# Designing a minibinder against Leuconostoc dihydrofolate reductase

The binder covers a surface of Leuconostoc dihydrofolate reductase built from helices, loops and a few strand residues. Leucines, isoleucines and aromatic side chains share this surface with several glycines and with polar and charged groups. The binder, 65 residues long, meets it with four strands and their adjoining loops.

Target sequence: MKKIRMVWAEDSTHAIGKNGQLAWHLPDDLKLFKAETMNTLMVMGRTTWDTIGRPLPGRTSLVLTHQKDFKTPYDDVIIAHSVDEVLDYIEKETRDISIAGGAAIYHAFMPYATDLIVTRIDVTIAGDTFVDAIDLSQFKLVSATAHDKDDKHDYSFVVERYERQN

Starting binder sequence: QDYLSDIKIVGEKIEKIGDYIIRYAKTKLTSEKGNVKYQVLAMVYDKDGELIYFFLMLVKENSFN

Predicted structure:
């Protein structure tokens, strides 16, 4: 069955960043994010697309925007103008789906998400940016994989995998 | 409904994490009604310069639907 996946990282207070930077430096978690989104149709908002400015290798970008005349110079970028239009593209897609955010994209597609991958970093930061608290009541924890501190990782973390119940 | 009218990169920072380079882009979002919001996108590049992932870092809710 095709997966519709959300992937994120947060500390113990749902924070992800402070003072305009990621609050932690965990290179193996960056490698995980790449691996978990490789070979997917990746759904993102127009503001995210405009900022990255190019497709991610091995992933196909689907950009949701209300702007009817929006175009990119890339032939393999898909443009959709509504949630229903995105769902139509997802229906036709044979690969798994990544929901790349931001907040509006997460909110719009949370009802359709089948899987969550959450990195829980063992730190509490006085952060100024947050991932919204995700209601996990419809999801079940199916695995948790610990990664200890080492010479390249200042914090331990746990990668948790959730599946939608029902 | 207050739709997005303008998107502008207003600041950048670069740091190195292992073999990865992280480029932070602070983006000013201006709505049609003149409301202004800021967000930061952290773009992760590998040693070959390929964009391998990104994180959206929100100071506040930045949706305009």
């Amino acid at each position: 069955m095709k997966k519709i996946r959300m992937v994120w990282a947060e500390d113990s207070t749902h924070a992800i960043g402070k003072n305009g930077q990621l609050a932690w430096h965990l290179p193996d978690d960056l490698k995980l994010f790449k691996a978990e989104t490789m070979n997917t149709l990746m759904v993102m908002g127009r503001t995210t697309w405009d900022t990255i400015g190019r497709p991610l290798p091995g992933r196909t970008s689907l950009v949701l925007t209300h702007q009817k005349d929006f175009k990119t110079p890339y032939d393999d970028v898909i443009i959709a103008h509504s949630v229903d239009e995105v769902l139509d593209y997802i229906e036709k897609e044979t690969r798994d789906i990544s929901i790349a955010g931001g907040a509006a994209i997460y909110h719009a597609f949370m009802p359709y998400a089948t899987d969550l991958i959450v990195t829980r970093i063992d730190v509490t930061i006085a952060g100024d940016t947050f991932v919204d608290a995700i209601d996990l009541s419809q999801f079940k924890l199916v695995s948790a994989t610990a990664h200890d501190k080492d010479d390249k990782h200042d914090y331990s973390f746990v990668v948790e995998r959730y599946e939608r119940q029902n | 409904q207050d739709y997005l009218s303008d998107i502008k990169i207003v600041g950048e920072k670069i740091e190195k994490i292992g073999d990865y380079i992280i480029r932070y882009a602070k983006t000013k979002l201006t709505s049609e009604k003149g409301n202004v919001k800021y967000q930061v996108l952290a773009m992760v590049y590998d040693k070959d310069g390929e964009l391998i992932y990104f994180f959206l870092m929100l100071v506040k809710e930045n949706s305009f639907n």

All structures and binding effects here are inferred by computation, not measured. Each design makes one substitution in the binder and is compared with the parent sequence, the best so far.

## 1. V40L

Binder V40, in strand 3, rests against target G20. In the model, V40L renders the binder no more or less sticky toward the target, and it is not kept. Leucine meets the same glycine, so the site appears to accept a slightly larger nonpolar group without rewarding it.

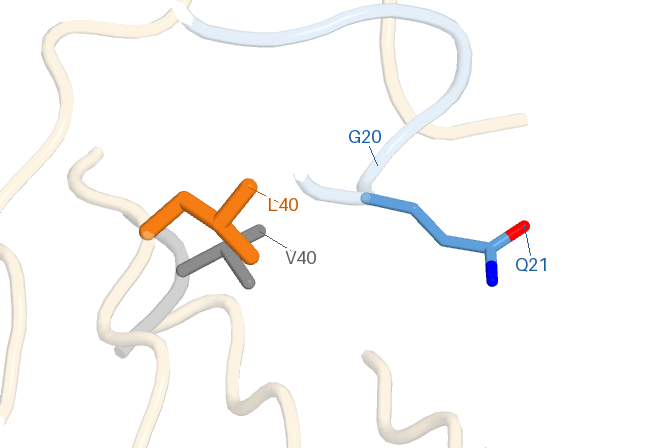
V40L beside target G20 and Q21, with the old side chain gray, the new one orange and target residues blue. The close-ups each come from a single predicted structure, whose polar contacts are dashed; the description keeps to bonds found in a majority of the models.

## 2. Y53V

Binder Y53, in strand 4, contacts target F33 and T37. The predicted call is no change in binding, so tyrosine stays. Valine touches target F33 and K34, suggesting that a smaller hydrophobic group can stand in for the ring.

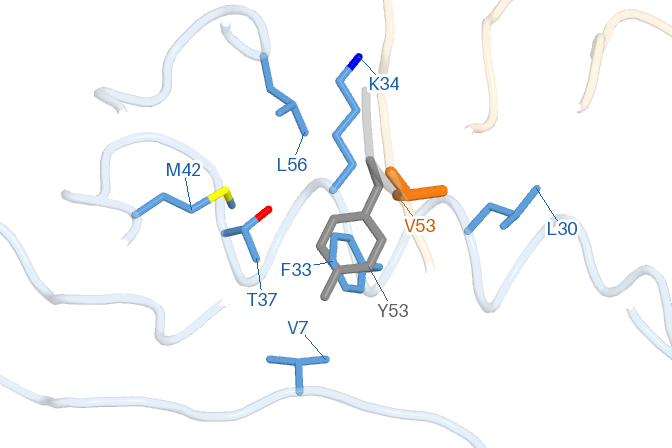
Y53V among target residues including F33, K34 and T37.

## 3. E15Y

Binder E15, in strand 1, hydrogen-bonds to target Q21 and H25 and lies against that histidine. Predicted binding deteriorates after E15Y, which is dropped. The variant cannot be placed reliably on the target, so lost hydrogen bonds and excess bulk are only possible explanations.

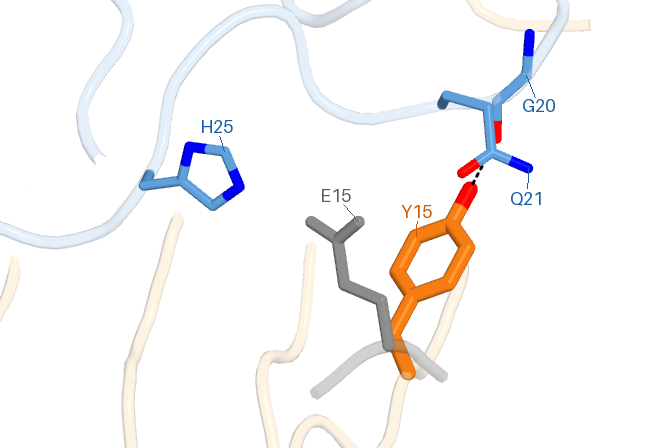
E15Y near target G20, Q21 and H25.

## 4. N62L

Binder N62 sits in a loop with no lasting target contact. If N62L is introduced, binding is expected to stay about the same, and the parent sequence stands. Leucine finds no steady partner either, which probably explains the indifference.

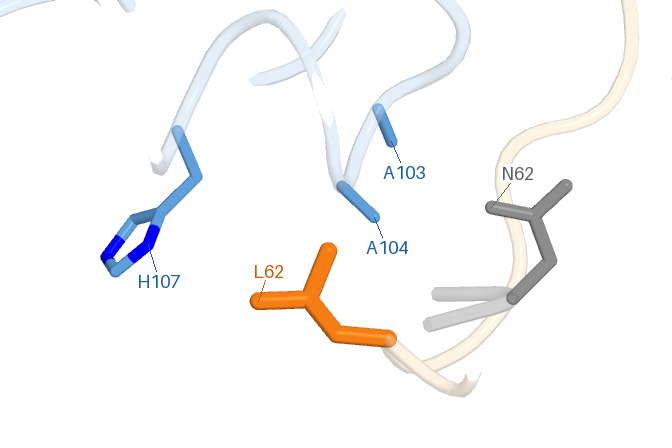
N62L near target A103, A104 and H107, with the old binder laid onto the new pose.

## 5. I52Y

Binder I52, in strand 4, touches target K34, and its backbone hydrogen-bonds to target R59. I52Y leaves the modelled binder about as sticky as before and is set aside. Tyrosine keeps both interactions and reaches target L30 and K31, so wider contact need not bring a predicted gain.

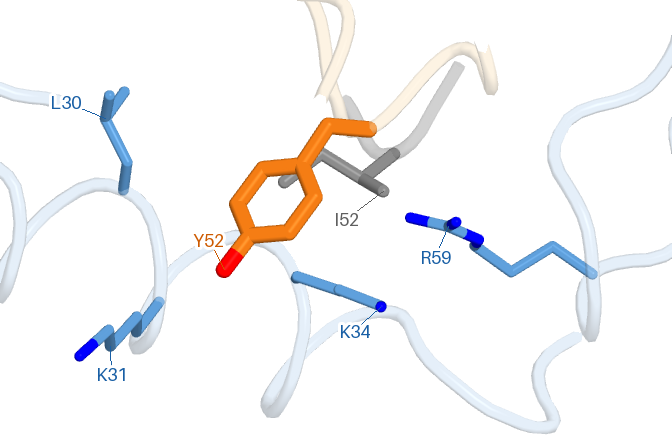
I52Y with target L30, K31, K34 and R59.

## 6. T27L

Binder T27, in strand 2, only grazes target T51. The prediction is that T27L enhances binding, and it enters the parent sequence. Leucine settles against that helical threonine, while binder Y53 gains contact with target M42. The longer nonpolar side chain plausibly closes a gap.

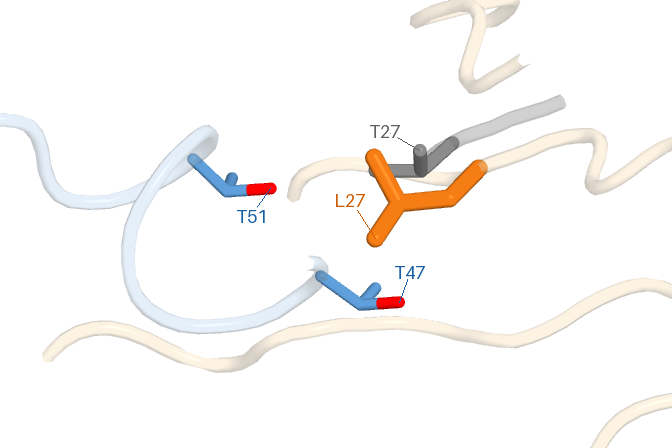
T27L beside target T47 and T51.

## 7. S63T

Binder S63, in the terminal loop, lies against target N19. Computed binding improves after S63T, which is carried forward. Threonine keeps the same partner, and nearby contacts show both gains and losses, leaving no clear explanation. Its branched side chain may steady the loop.

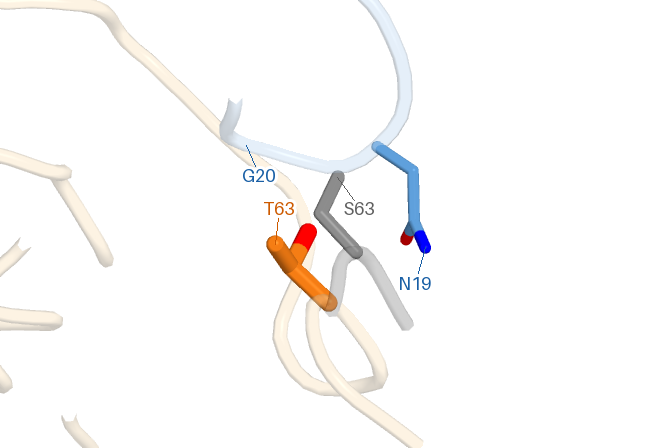
S63T beside target N19 and G20.

## 8. L4D

Binder L4, in the opening loop, brushes target R46 and T47. With L4D, binding is expected to stay about the same, so leucine remains. Aspartate forms a salt bridge with target R46 and hydrogen-bonds to target T65 and the H66 backbone. The cost of stripping water from these polar groups may cancel the benefit of pairing them.

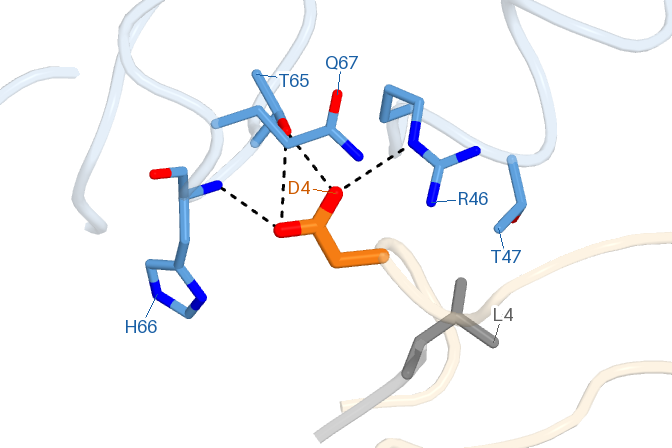
L4D near target R46, T65 and H66, with the old binder laid onto the new pose.

## 9. L56S

Binder L56, in strand 4, presses against target G102. L56S renders the binder far less sticky in the prediction and is rejected. The pose shifts: the serine backbone hydrogen-bonds to that of target A9, while binder V40 and M57 lose target G20 and Q21, respectively. Leucine's nonpolar bulk probably helps seat the strand.

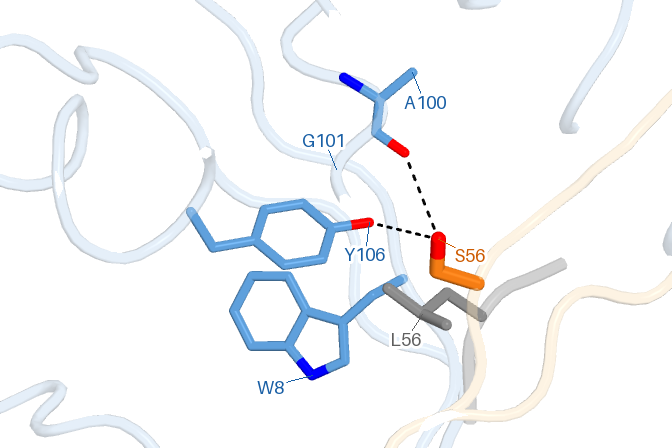
L56S near target W8, A100, G101 and Y106, with the old binder laid onto the new pose.

## 10. L58P

Binder L58, late in strand 4, scarcely reaches target T129. The predicted call for L58P is enhanced binding, and it joins the parent sequence. Proline now rests on that threonine. It often disrupts strands, but near this strand's end its ring may hold a backbone shape that suits the target loop.

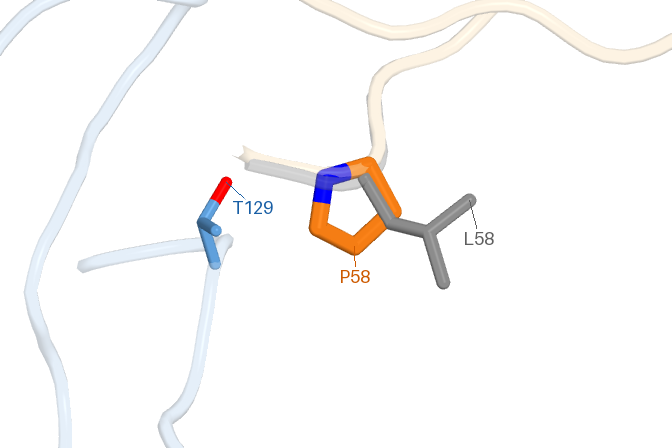
L58P beside target T129.

## 11. V40Q

Binder V40 lies against target G20 in the current parent sequence. Predicted binding deteriorates sharply after V40Q, so valine stays. Glutamine still meets the glycine and contacts appear elsewhere, so the contacts do not explain the loss. Since leucine is tolerated here, the likely problem is burying a polar amide without a hydrogen-bond partner.

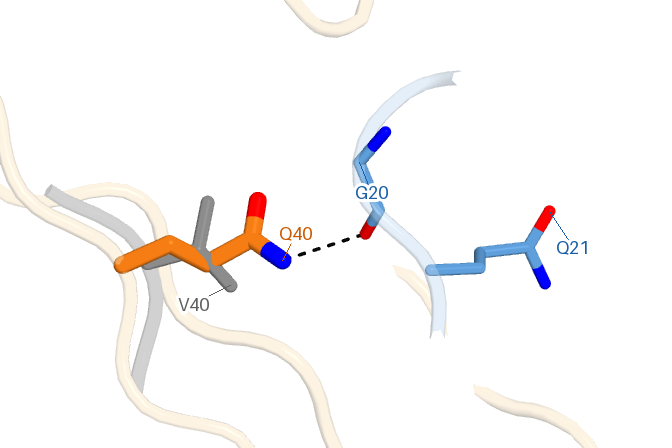
V40Q beside target G20 and Q21.

## 12. L51K

Binder L51, in the loop before strand 4, nestles against target I52 and L56. If L51K is introduced, binding is expected to weaken greatly, and the substitution is discarded. No reliable pose emerges. A reasonable inference is that a charged amine is costly against these two hydrophobic side chains.

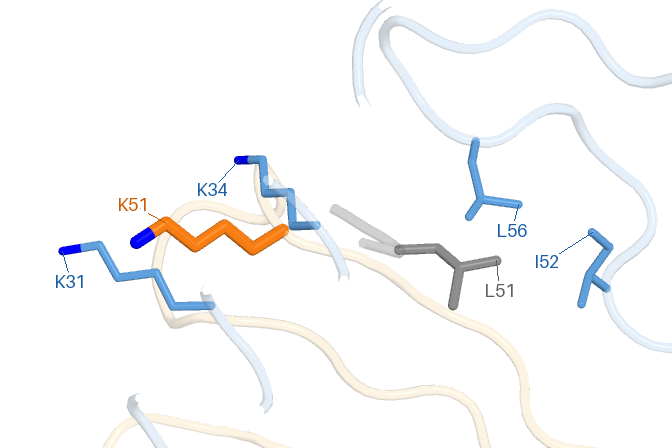
L51K near target K31, K34, I52 and L56, with the variant laid onto the earlier design's pose.

## 13. I22W

Binder I22, in strand 2, makes only glancing contact with target L30. I22W leaves predicted stickiness about the same and is not adopted. Tryptophan spreads over target L22, H25 and L30, but binder E15 loses its hold on target H25, and binder K13 loses target Q21. Gains and losses may balance.

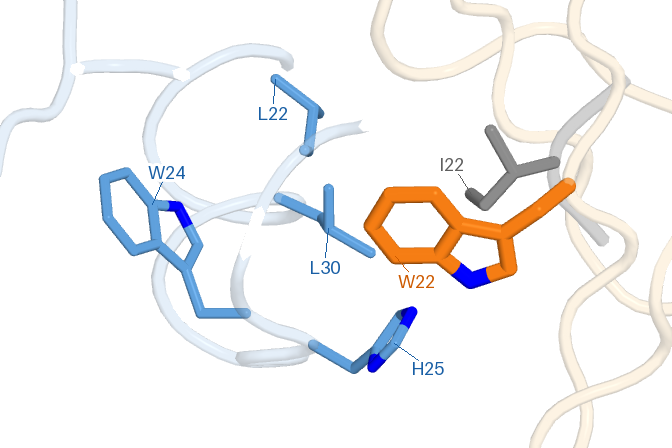
I22W with target L22, W24, H25 and L30.

## 14. I22Y

The same binder isoleucine, just within reach of target L30, now becomes tyrosine. The prediction is enhanced binding, and I22Y enters the parent sequence. The ring lies against target L22 and H25, and the tyrosine hydrogen-bonds to that histidine, which binder Y20 now touches too. Binder E15 and K13 lose the same contacts as with tryptophan, so the new hydrogen bond may be what separates the two aromatics.

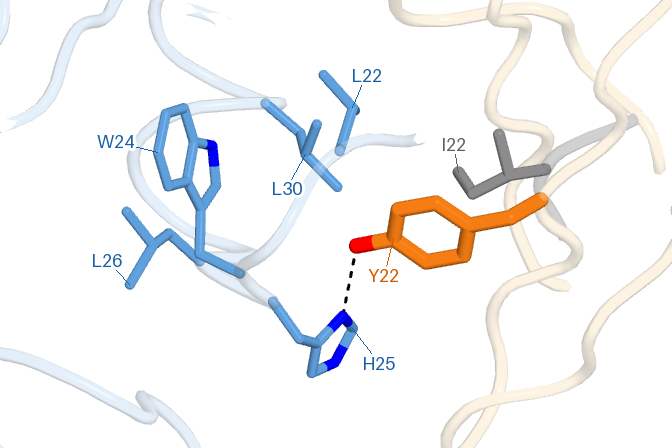
I22Y with target L22, W24, H25, L26 and L30.

## 15. F55H

Binder F55, in strand 4, contacts target I16, G101 and Y106. Computed binding remains comparable after F55H, and phenylalanine is retained. Histidine keeps target I16 and Y106, suggesting that a smaller, more polar ring fills the space adequately.

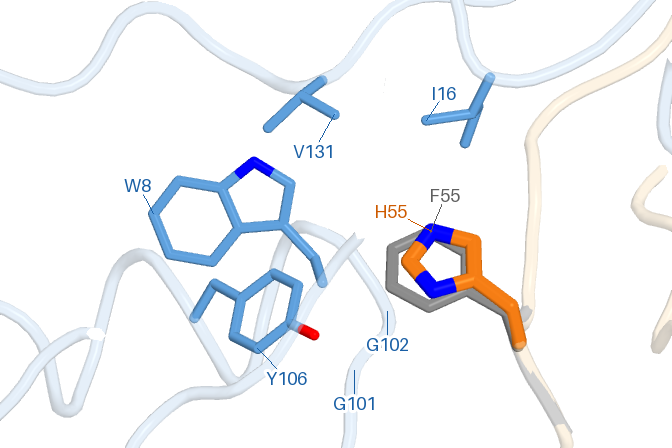
F55H among target residues including I16, G101 and Y106.

## 16. E15L

With binder Y22 engaging target H25, binder E15 now merely skims target Q21. If E15L is introduced, binding is expected to stay about the same, so the parent sequence stands. Leucine is equally peripheral, and the glutamate's charge appears dispensable in this setting.

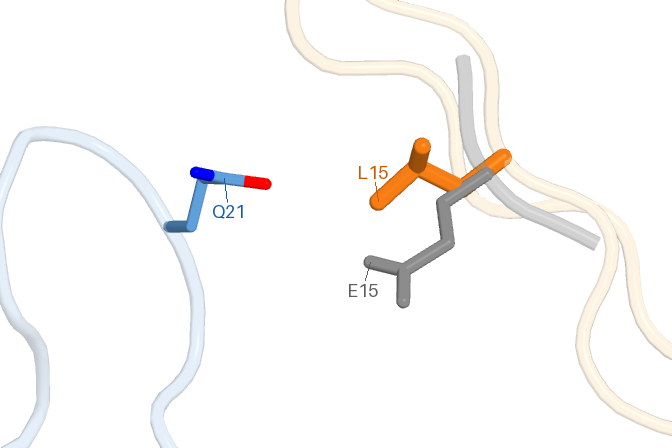
E15L beside target Q21.

## 17. E15H

Binder E15, still at the fringe of target Q21, becomes histidine. E15H renders the modelled binder neither more nor less sticky and is not kept. Histidine hydrogen-bonds to target Q21, perhaps merely replacing water. Unlike E15Y, this substitution has no bond to target H25 to give up, which may explain the different outcomes.

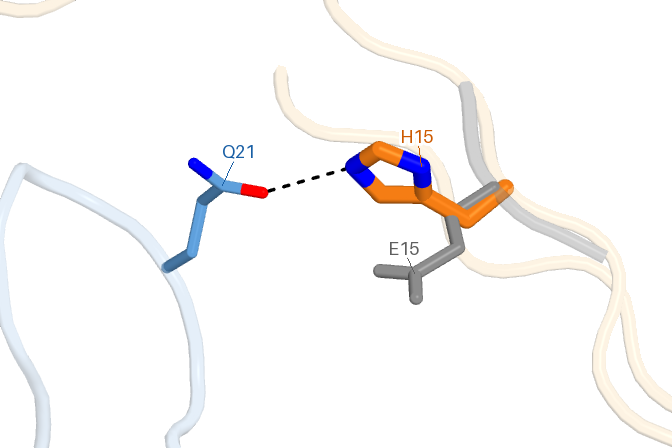
E15H beside target Q21.

## 18. I7G

Binder I7, in strand 1, lies across target R46, T47 and D50. The predicted call for I7G is reduced binding, so isoleucine stays. Glycine makes a backbone hydrogen bond to target T47, while binder L29 and L41 lose target T47 and I52, respectively. Removing the side chain probably loosens both the strand and its fit against the helix.

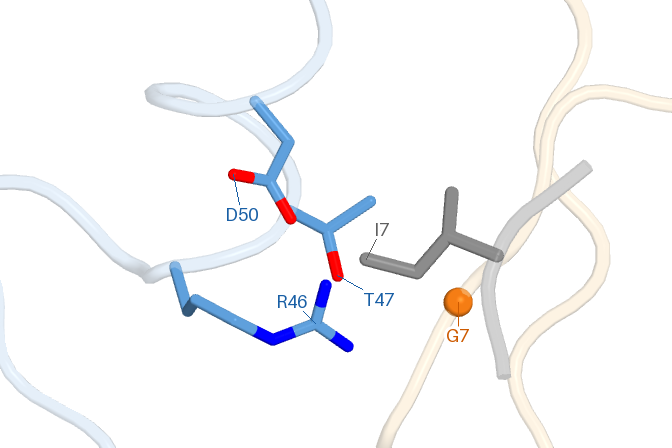
I7G beside target R46, T47 and D50.

## What this target wants from a binder

The best sequence is design 14, which combines I22Y, T27L, L58P and S63T. It is predicted to bind far better than the start, and its interface is modelled with confidence.

Final binder sequence: QDYLSDIKIVGEKIEKIGDYIYRYAKLKLTSEKGNVKYQVLAMVYDKDGELIYFFLMPVKENTFN

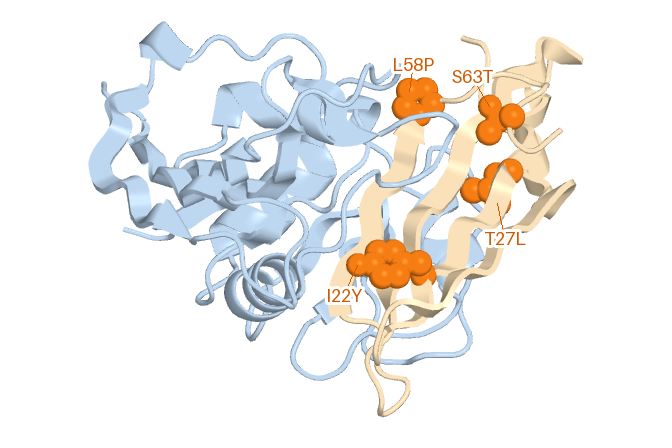
The whole final complex, with the target pale blue, the binder pale orange and side chains that differ from the start as orange spheres.

The predictions favor nonpolar side chains at binder positions 7, 40, 51 and 56. In the final model, I7 and L56 meet the helix bearing target T47, V40 covers target G20, and L51 lies against target I52 and L56. Binder F54 also sits in a hydrophobic cluster, though no design tests it.

Around these anchors, the predictions favor a ring that also hydrogen-bonds to target H25 at binder position 22, and proline at 58 against target T129. They also favor leucine at 27 and threonine at 63, although neither keeps a steady target contact in the final model. Binder positions 4, 52, 53, 55 and 62 tolerate the alternatives tried.

The predictions argue against lysine at binder position 51, polar replacements at 40 and 56, removing the side chain at 7, and tyrosine at 15 while the glutamate there still holds target H25. Extra contacts alone do not ensure better predicted binding.